Q: What surface does this minibinder cover on its target, a 4-vinyl reductase 4VR domain-containing protein from Myxococcota?

The target is: MPSVKGSSFASRILWVRLNHGEEGVERLARAVGPGLRDVIVDGAVMSRWYPFDQFIELNVAIDRVFGRGDLALVKTLGRHGADANLTTIYRLFYRVGTVKWILERASRLWGLHYDSGRLIVRRFPGNEAELEIKDFATPHRVHCDAVHGWAERSLELSGGRDIAVDAIECRAAGDARCRFRARWR

The starting binder is: MSKEELKKILSNPDFRKQARADIEAMKKSPDYEEMKKDSREFINNPDTAEKKGLFEDFFRDIMD

This is the structural model for those sequences.
């Protein structure tokens, strides 16, 4: 079972608090199983690893309670996570570095959030890149959508303009690989 | 980002205060060693060589 860093849980709970208040956080806690409920009530420990299944449950529950139940909110949560998880130092790295610098460190950035798998980047001429999730044991649509939003926002934070990130293949949809195509100006 | 813009950001008192707070929080976790490694790689990036001195001075001041 892959694990997810507690900061990814904290960012989703923060999104609920910012958009729906403490009452919203209480509603979320009632909508999930007791294990995840304790994490929401007690607060996620930022540097602790939590089960991947709980991360999926969290994102699904947020979409169910505050979204349309069609998982469309999951990408928004992924975008928020890219913003909310940056410390001042890493935010500086993004702003002064380039899209090139960020892409060259994709596997390191991936490891801040997941304890397994790799994010492989191939760059192409003309400000284009392909991102692939490799060696991840538990493909899931919710995870694909979270990574999609995270990649999109990370590129925006690194100064890329007119960011376009397309999901090309997803193992959760029956494809052989999980791949995204990114373009920017 | 120009060198002048970077100097303004790195000298901002609120930015420096927040950076110190983040470092103090990170010292309590294994993430601090990784952040130090990333900082060294960032400072030594040849694509930003003209900014190296500003980064060195900044990190010296906030990391003790």
């Amino acid at each position: 079972m892959p694990s997810v860093k507690g900061s990814s849980f904290a960012s989703r709970i923060l999104w609920v608090r910012l958009n729906h208040g403490e009452e919203g956080v209480e509603r979320l806690a009632r909508a999930v199983g007791p294990g995840l409920r304790d994490v929401i009530v007690d607060g996620a420990v930022m540097s602790r690893w939590y089960p991947f299944d709980q991360f999926i449950e969290l994102n699904v529950a947020i979409d169910r309670v505050f979204g349309r139940g069609d998982l469309a909110l999951v990408k928004t949560l992924g975008r928020h996570g890219a913003d909310a998880n940056l410390t001042t130092i890493y935010r500086l790295f993004y702003r002064v570095g380039t899209v090139k610098w960020i892409l060259e460190r994709a596997s390191r950035l991936w490891g801040l959030h997941y304890d397994s798998g790799r994010l492989i980047v191939r760059r192409f001429p003309g400000n284009e890149a392909e991102l692939e999730i490799k060696d991840f044991a538990t493909p899931h649509r919710v995870h694909c959508d979270a990574v999609h939003g995270w990649a999109e926002r990370s590129l925006e934070l690194s100064g890329g303009r007119d960011i376009a990130v397309d999901a090309i293949e997803c193992r959760a949809a029956g494809d052989a690989r999980c791949r995204f195509r990114a373009r920017w100006r | 980002m120009s060198k002048e813009e970077l100097k303004k950001i790195l000298s901002n008192p609120d930015f420096r205060k927040q950076a110190r707070a983040d470092i103090e929080a990170m010292k309590k976790s294994p993430d601090y060693e990784e952040m130090k490694k990333d900082s060294r790689e960032f400072i030594n990036n040849p694509d930003t060589a003209e900014k190296k001195g500003l980064f060195e001075d900044f990190f010296r001041d906030i990391m003790d």

A: It covers a mostly helical patch, where target I89, Y90, L92, F93, V96 and W101 offer hydrophobic surface, T87 and T88 add polar groups, and K100, R105 and R108 carry positive charge. All structures and binding outcomes here are computer predictions, not measurements.

Q: Binder D38, in helix 3, hydrogen-bonds to target Y90 and forms a salt bridge with R108. Is D38K predicted to strengthen or weaken binding?

A: To weaken it greatly, leaving no reliable bound arrangement. Lysine probably repels the arginine that aspartate attracts. The starting design remains the parent, meaning the best so far.

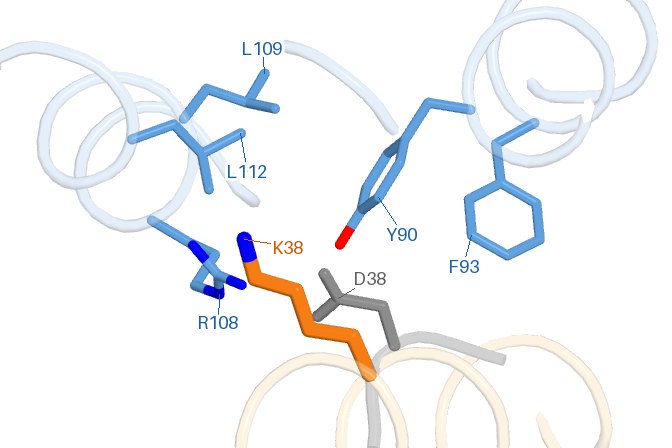
D38K overlaid on the parent's pose near target Y90 and R108, with the old side chain gray, the new one orange and target residues blue. Throughout, dashed lines are the polar contacts of just the one model drawn; the discussion ignores those that don't recur across predictions.

Q: Binder L10, in helix 1, rests against target L92. Should we expect L10Y to improve things?

A: No, expect a steep decline. The binder cannot be placed with confidence, perhaps because tyrosine is too bulky here.

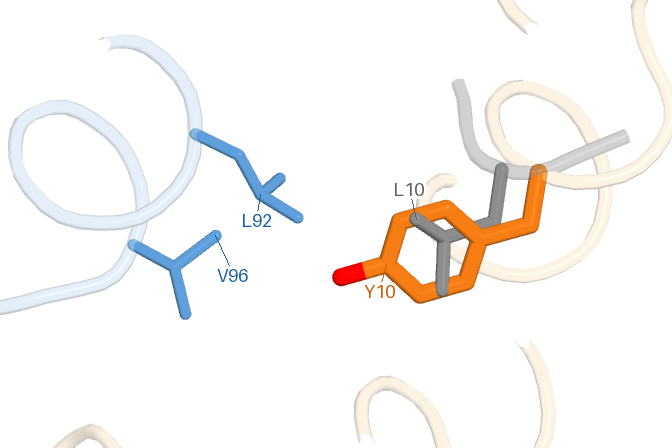
L10Y overlaid on the parent's pose near target L92 and V96.

Q: D38Y/S39M replaces that aspartate and a serine that grazes target I89 and F93. A help, a hindrance, or neither?

A: A predicted hindrance. Tyrosine lies against target Y90, F93 and R108, while methionine only brushes F93. Losing the hydrogen bond and salt bridge may be responsible, though the changes aren't separated.

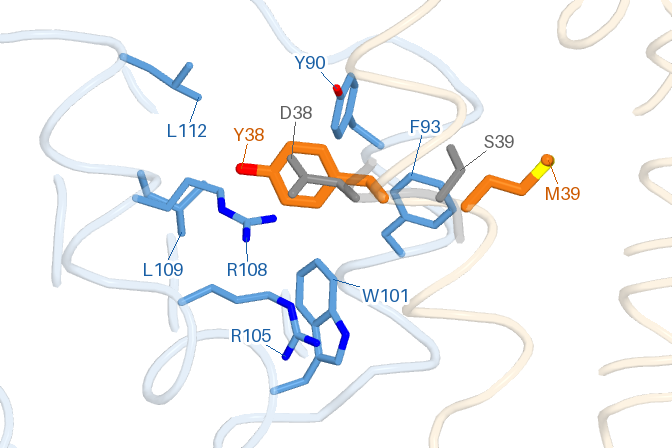
D38Y/S39M near target Y90, F93 and R108.

Q: Binder F55, in helix 4, touches target V96. Would binding get stronger with D38E/F55Y, which also replaces the aspartate?

A: No, it is predicted to weaken sharply. With no dependable pose and two simultaneous changes, the cause is unclear.

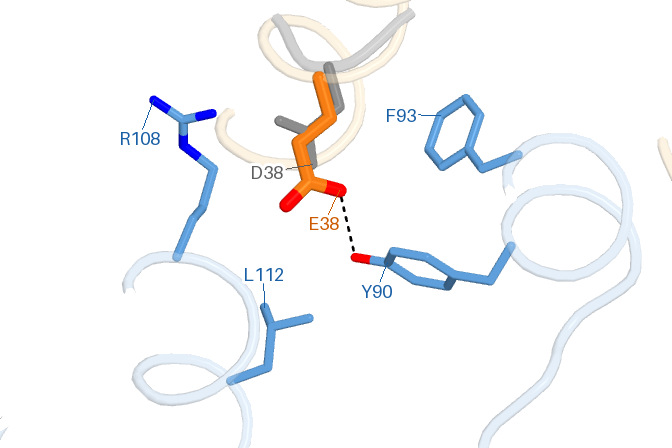
D38E near target Y90, F93 and R108.

Q: In helix 2, binder D22 touches target T87 and hydrogen-bonds to T88, while binder I23 has no steady contact. How is binding affected by D22E/I23V?

A: Positively, in the prediction, so this becomes the parent. Glutamate keeps the bonds to target T88 and adds one to the I89 backbone, plausibly through its longer reach. Valine skims target I89, and binder A19 shifts from T88 to I89. Neither change can take sole credit.

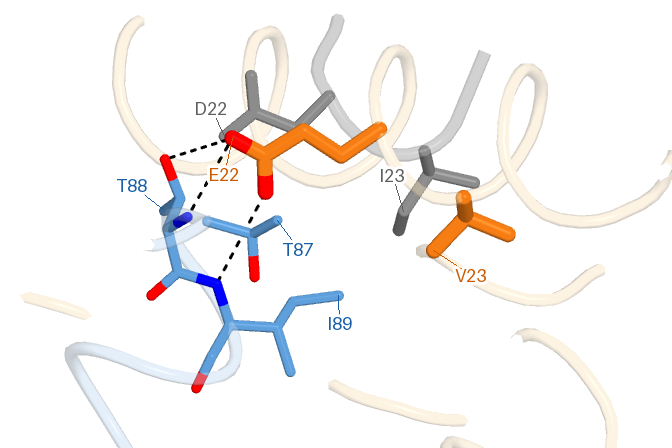
D22E/I23V near target T87, T88 and I89.

Q: Binder Q18 grazes target T88, and binder E34, in helix 3, forms a salt bridge with target R108. Is Q18K/E34T predicted to strengthen or weaken binding?

A: Neither; it stays about the same, and the parent stands. Lysine still only grazes target T88, while threonine trades the salt bridge for packing against R108 and L112.

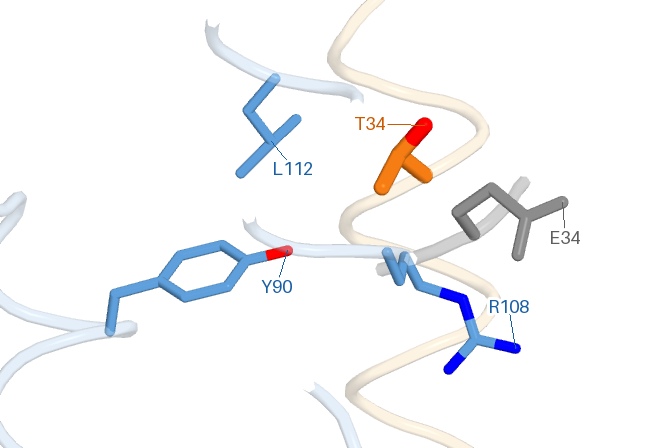
E34T near target Y90, R108 and L112.

Q: Binder F42, in helix 3, sits against target F93, V96, G97 and W101. Should we expect F42M to improve the binder?

A: Yes, improvement is expected, and this is the new parent. Methionine keeps all those partners except G97, and binder M1, L6 and I9 gain contact with target L92. A flexible side chain may let the binder settle more closely.

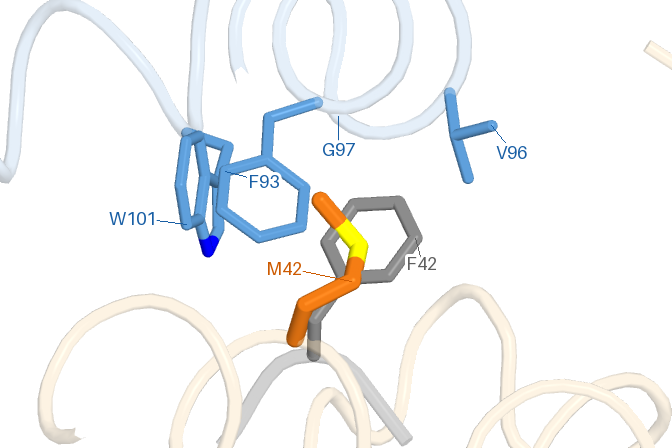
F42M near target F93, V96, G97 and W101.

Q: Binder K37, also in helix 3, leans on target R108. What is your verdict on K37E?

A: Neither help nor hindrance is predicted, so it isn't kept. Glutamate touches R108 without forming a salt bridge, which may be why reversing the charge gains nothing.

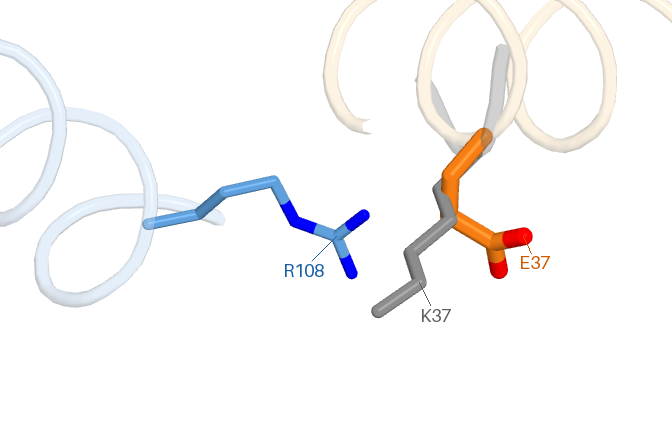
K37E beside target R108.

Q: Binder L6, in helix 1, contacts target L92. Would L6Y make binding stronger?

A: No, predicted binding is far weaker. No trustworthy pose emerges, which hints that this spot suits leucine's particular shape.

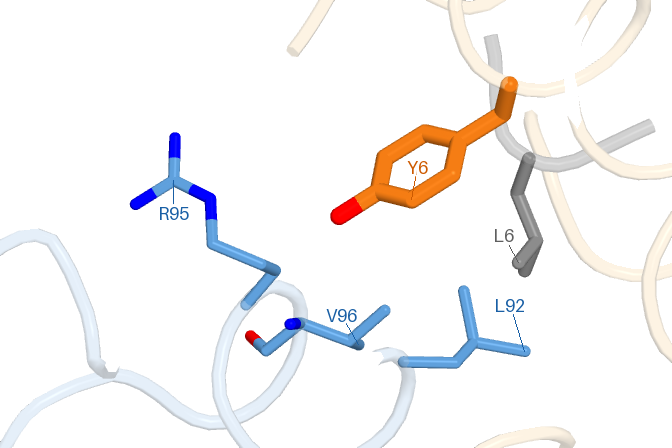
L6Y near target L92, R95 and V96.

Q: How is binding affected by L6M, at that same contact with target L92?

A: Very negatively, by prediction. Methionine reaches target L92 and V96, but binder M1 and I9 leave L92 as binder L10 and F58 move in. Hydrophobicity alone apparently cannot replace leucine's branched shape.

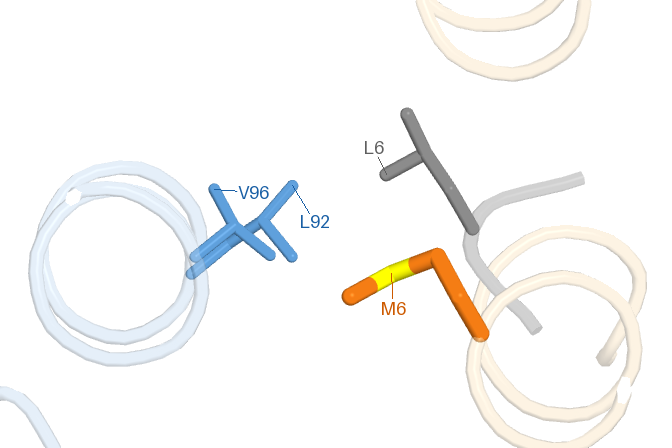
L6M near target L92 and V96.

Q: Binder K37 touches target R108, and binder E41 forms salt bridges with target R105 and R108. Is K37M/E41F predicted to strengthen or weaken binding?

A: To weaken it greatly. Methionine still touches target R108 and phenylalanine meets W101, but both bridges disappear, as does one between binder D31 and target K5. Lost charge pairing is a likely cause, though neither change is isolated.

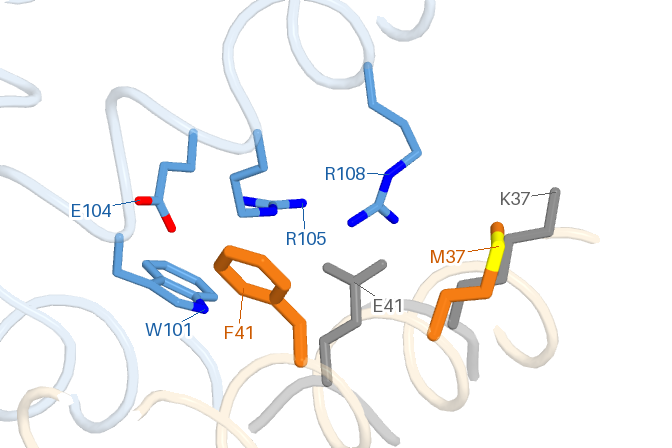
K37M/E41F near target W101, R105 and R108.

Q: Binder F15, in helix 2, covers target T88 and L92. Should we expect an improvement from F15A?

A: No, expect a large decline. Alanine makes no steady contact, and binder M1, L6 and I9 lose target L92, despite some new contacts elsewhere. The ring probably supports that whole cluster.

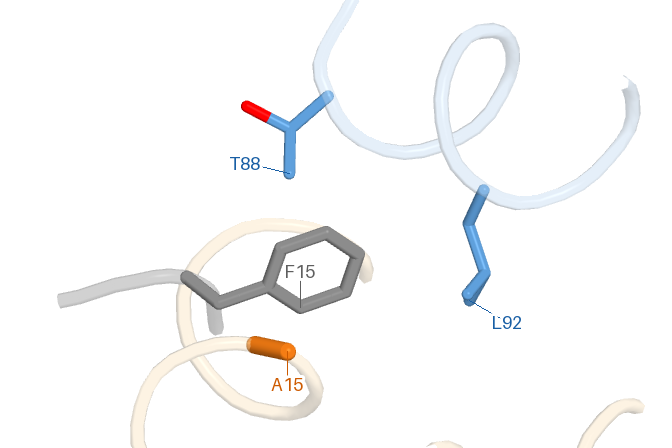
F15A near target T88 and L92.

Q: Binder M42 lies against target F93, V96 and W101. Is M42V a help, a hindrance, or neither?

A: A hindrance, as modelled. Valine keeps target F93 and W101 but misses V96, and binder M1, L6 and I9 again lose target L92. It seems too short for a patch that both phenylalanine and methionine span.

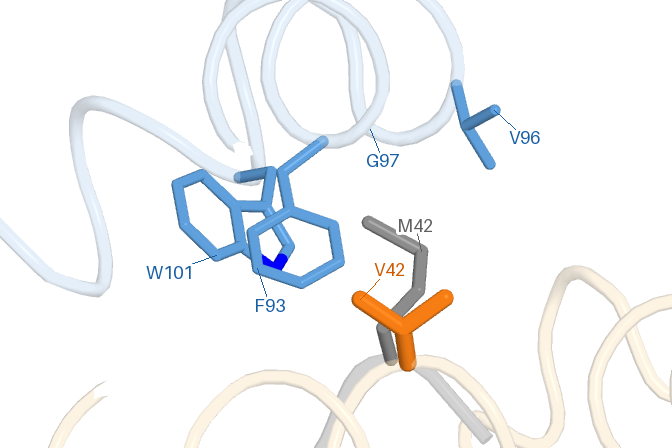
M42V near target F93, V96 and W101.

Q: Binder D38 now touches target F93 and W101 besides bonding to Y90 and R108. Would D38E alone strengthen binding?

A: No, it is expected to weaken severely. Glutamate forms salt bridges with target R105 and R108 but loses the Y90 hydrogen bond, so negative charge alone appears insufficient.

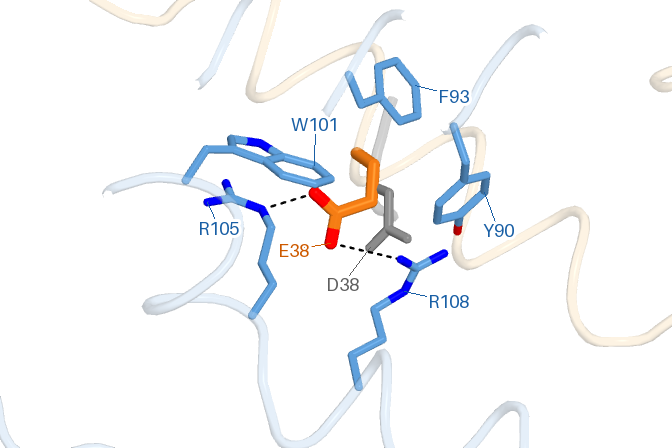
D38E near target Y90, R105 and R108.

Q: How is binding affected by D38H, replacing the same partner of target Y90 and R108?

A: Negatively, by a large predicted margin. Histidine keeps the Y90 hydrogen bond but loses the salt bridge. The position seems to need both, and among the residues tried only aspartate supplies them together.

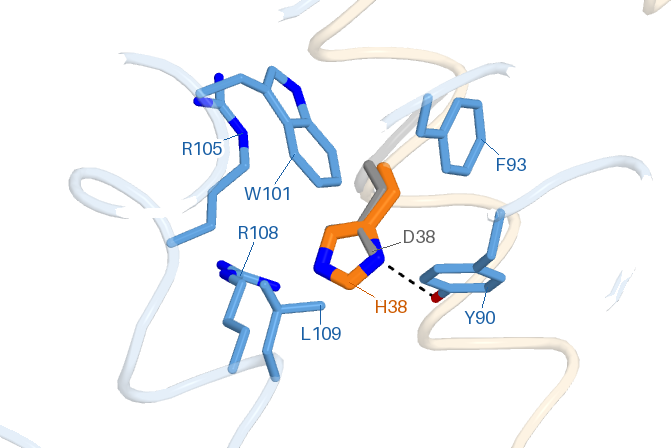
D38H near target Y90, F93, W101 and R108.

Q: Binder E34 touches target R108 and pairs with its charge. Should we expect E34T alone to improve the binder?

A: Yes, improvement is expected, and it becomes the parent. Threonine nestles against target R108 and L112, packing that may outweigh the lost bridge. The flat result for Q18K/E34T could reflect either Q18K or the earlier parent, which lacks F42M.

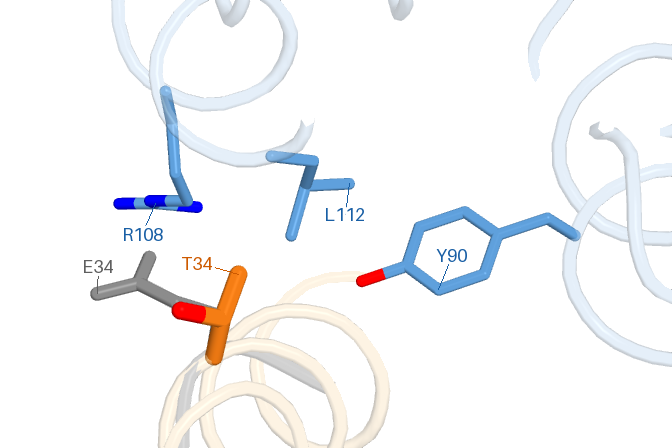
E34T near target Y90, R108 and L112.

Q: Binder K17, in helix 2, has no steady target contact. Your verdict on K17E?

A: No real effect is predicted, and it isn't kept. Glutamate also stays clear of the target, which probably explains the indifference.

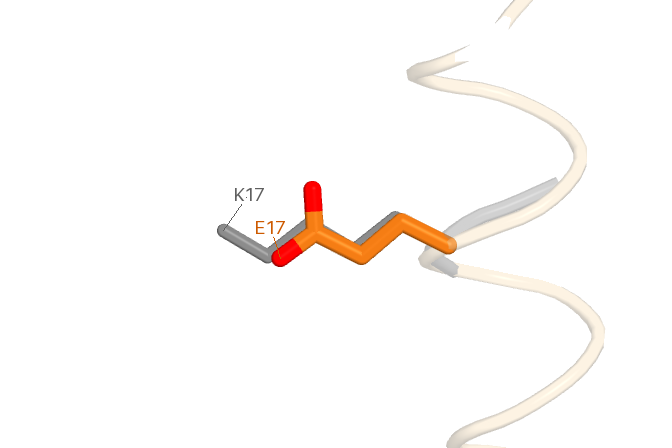
K17E, with no target residue close enough to draw.

Q: Which design comes out best overall?

A: The one carrying D22E/I23V/E34T/F42M. Its predicted binding is far better than the starting design's, and its interface is modelled with confidence.

Its sequence is: MSKEELKKILSNPDFRKQARAEVEAMKKSPDYETMKKDSREMINNPDTAEKKGLFEDFFRDIMD

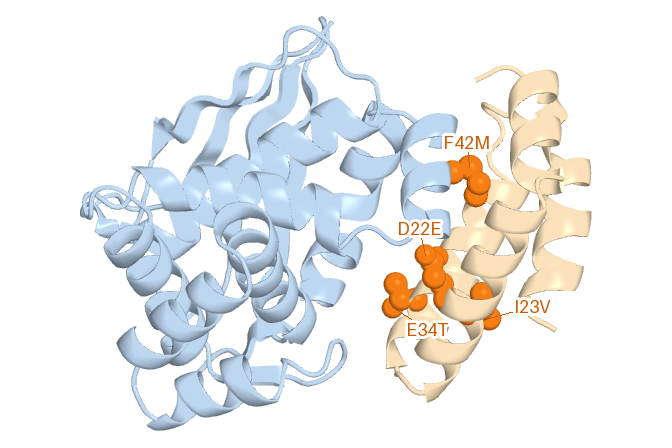
The final complex, with the target pale blue, the binder pale orange and side chains that differ from the start as orange spheres.

Q: What does this target want from a binder?

A: The predictions favor closely fitted hydrophobic side chains: leucine at binder position 6 and phenylalanine at 15 against target L92, and methionine at 42 across target F93, V96 and W101.

They also favor aspartate at binder position 38, engaging both target Y90 and R108, and threonine at 34 against target R108 and L112. Glutamate at 41, facing the target's arginines, and glutamate at 22, reaching the backbone of target T88 and I89 with valine beside it at 23, look favorable too, though that evidence comes from paired changes.

They argue against replacing binder D38 or L6, even conservatively, putting tyrosine at 10, or cutting back to alanine at 15 or valine at 42. Extra negative charge at 17 or 37 brings no predicted gain.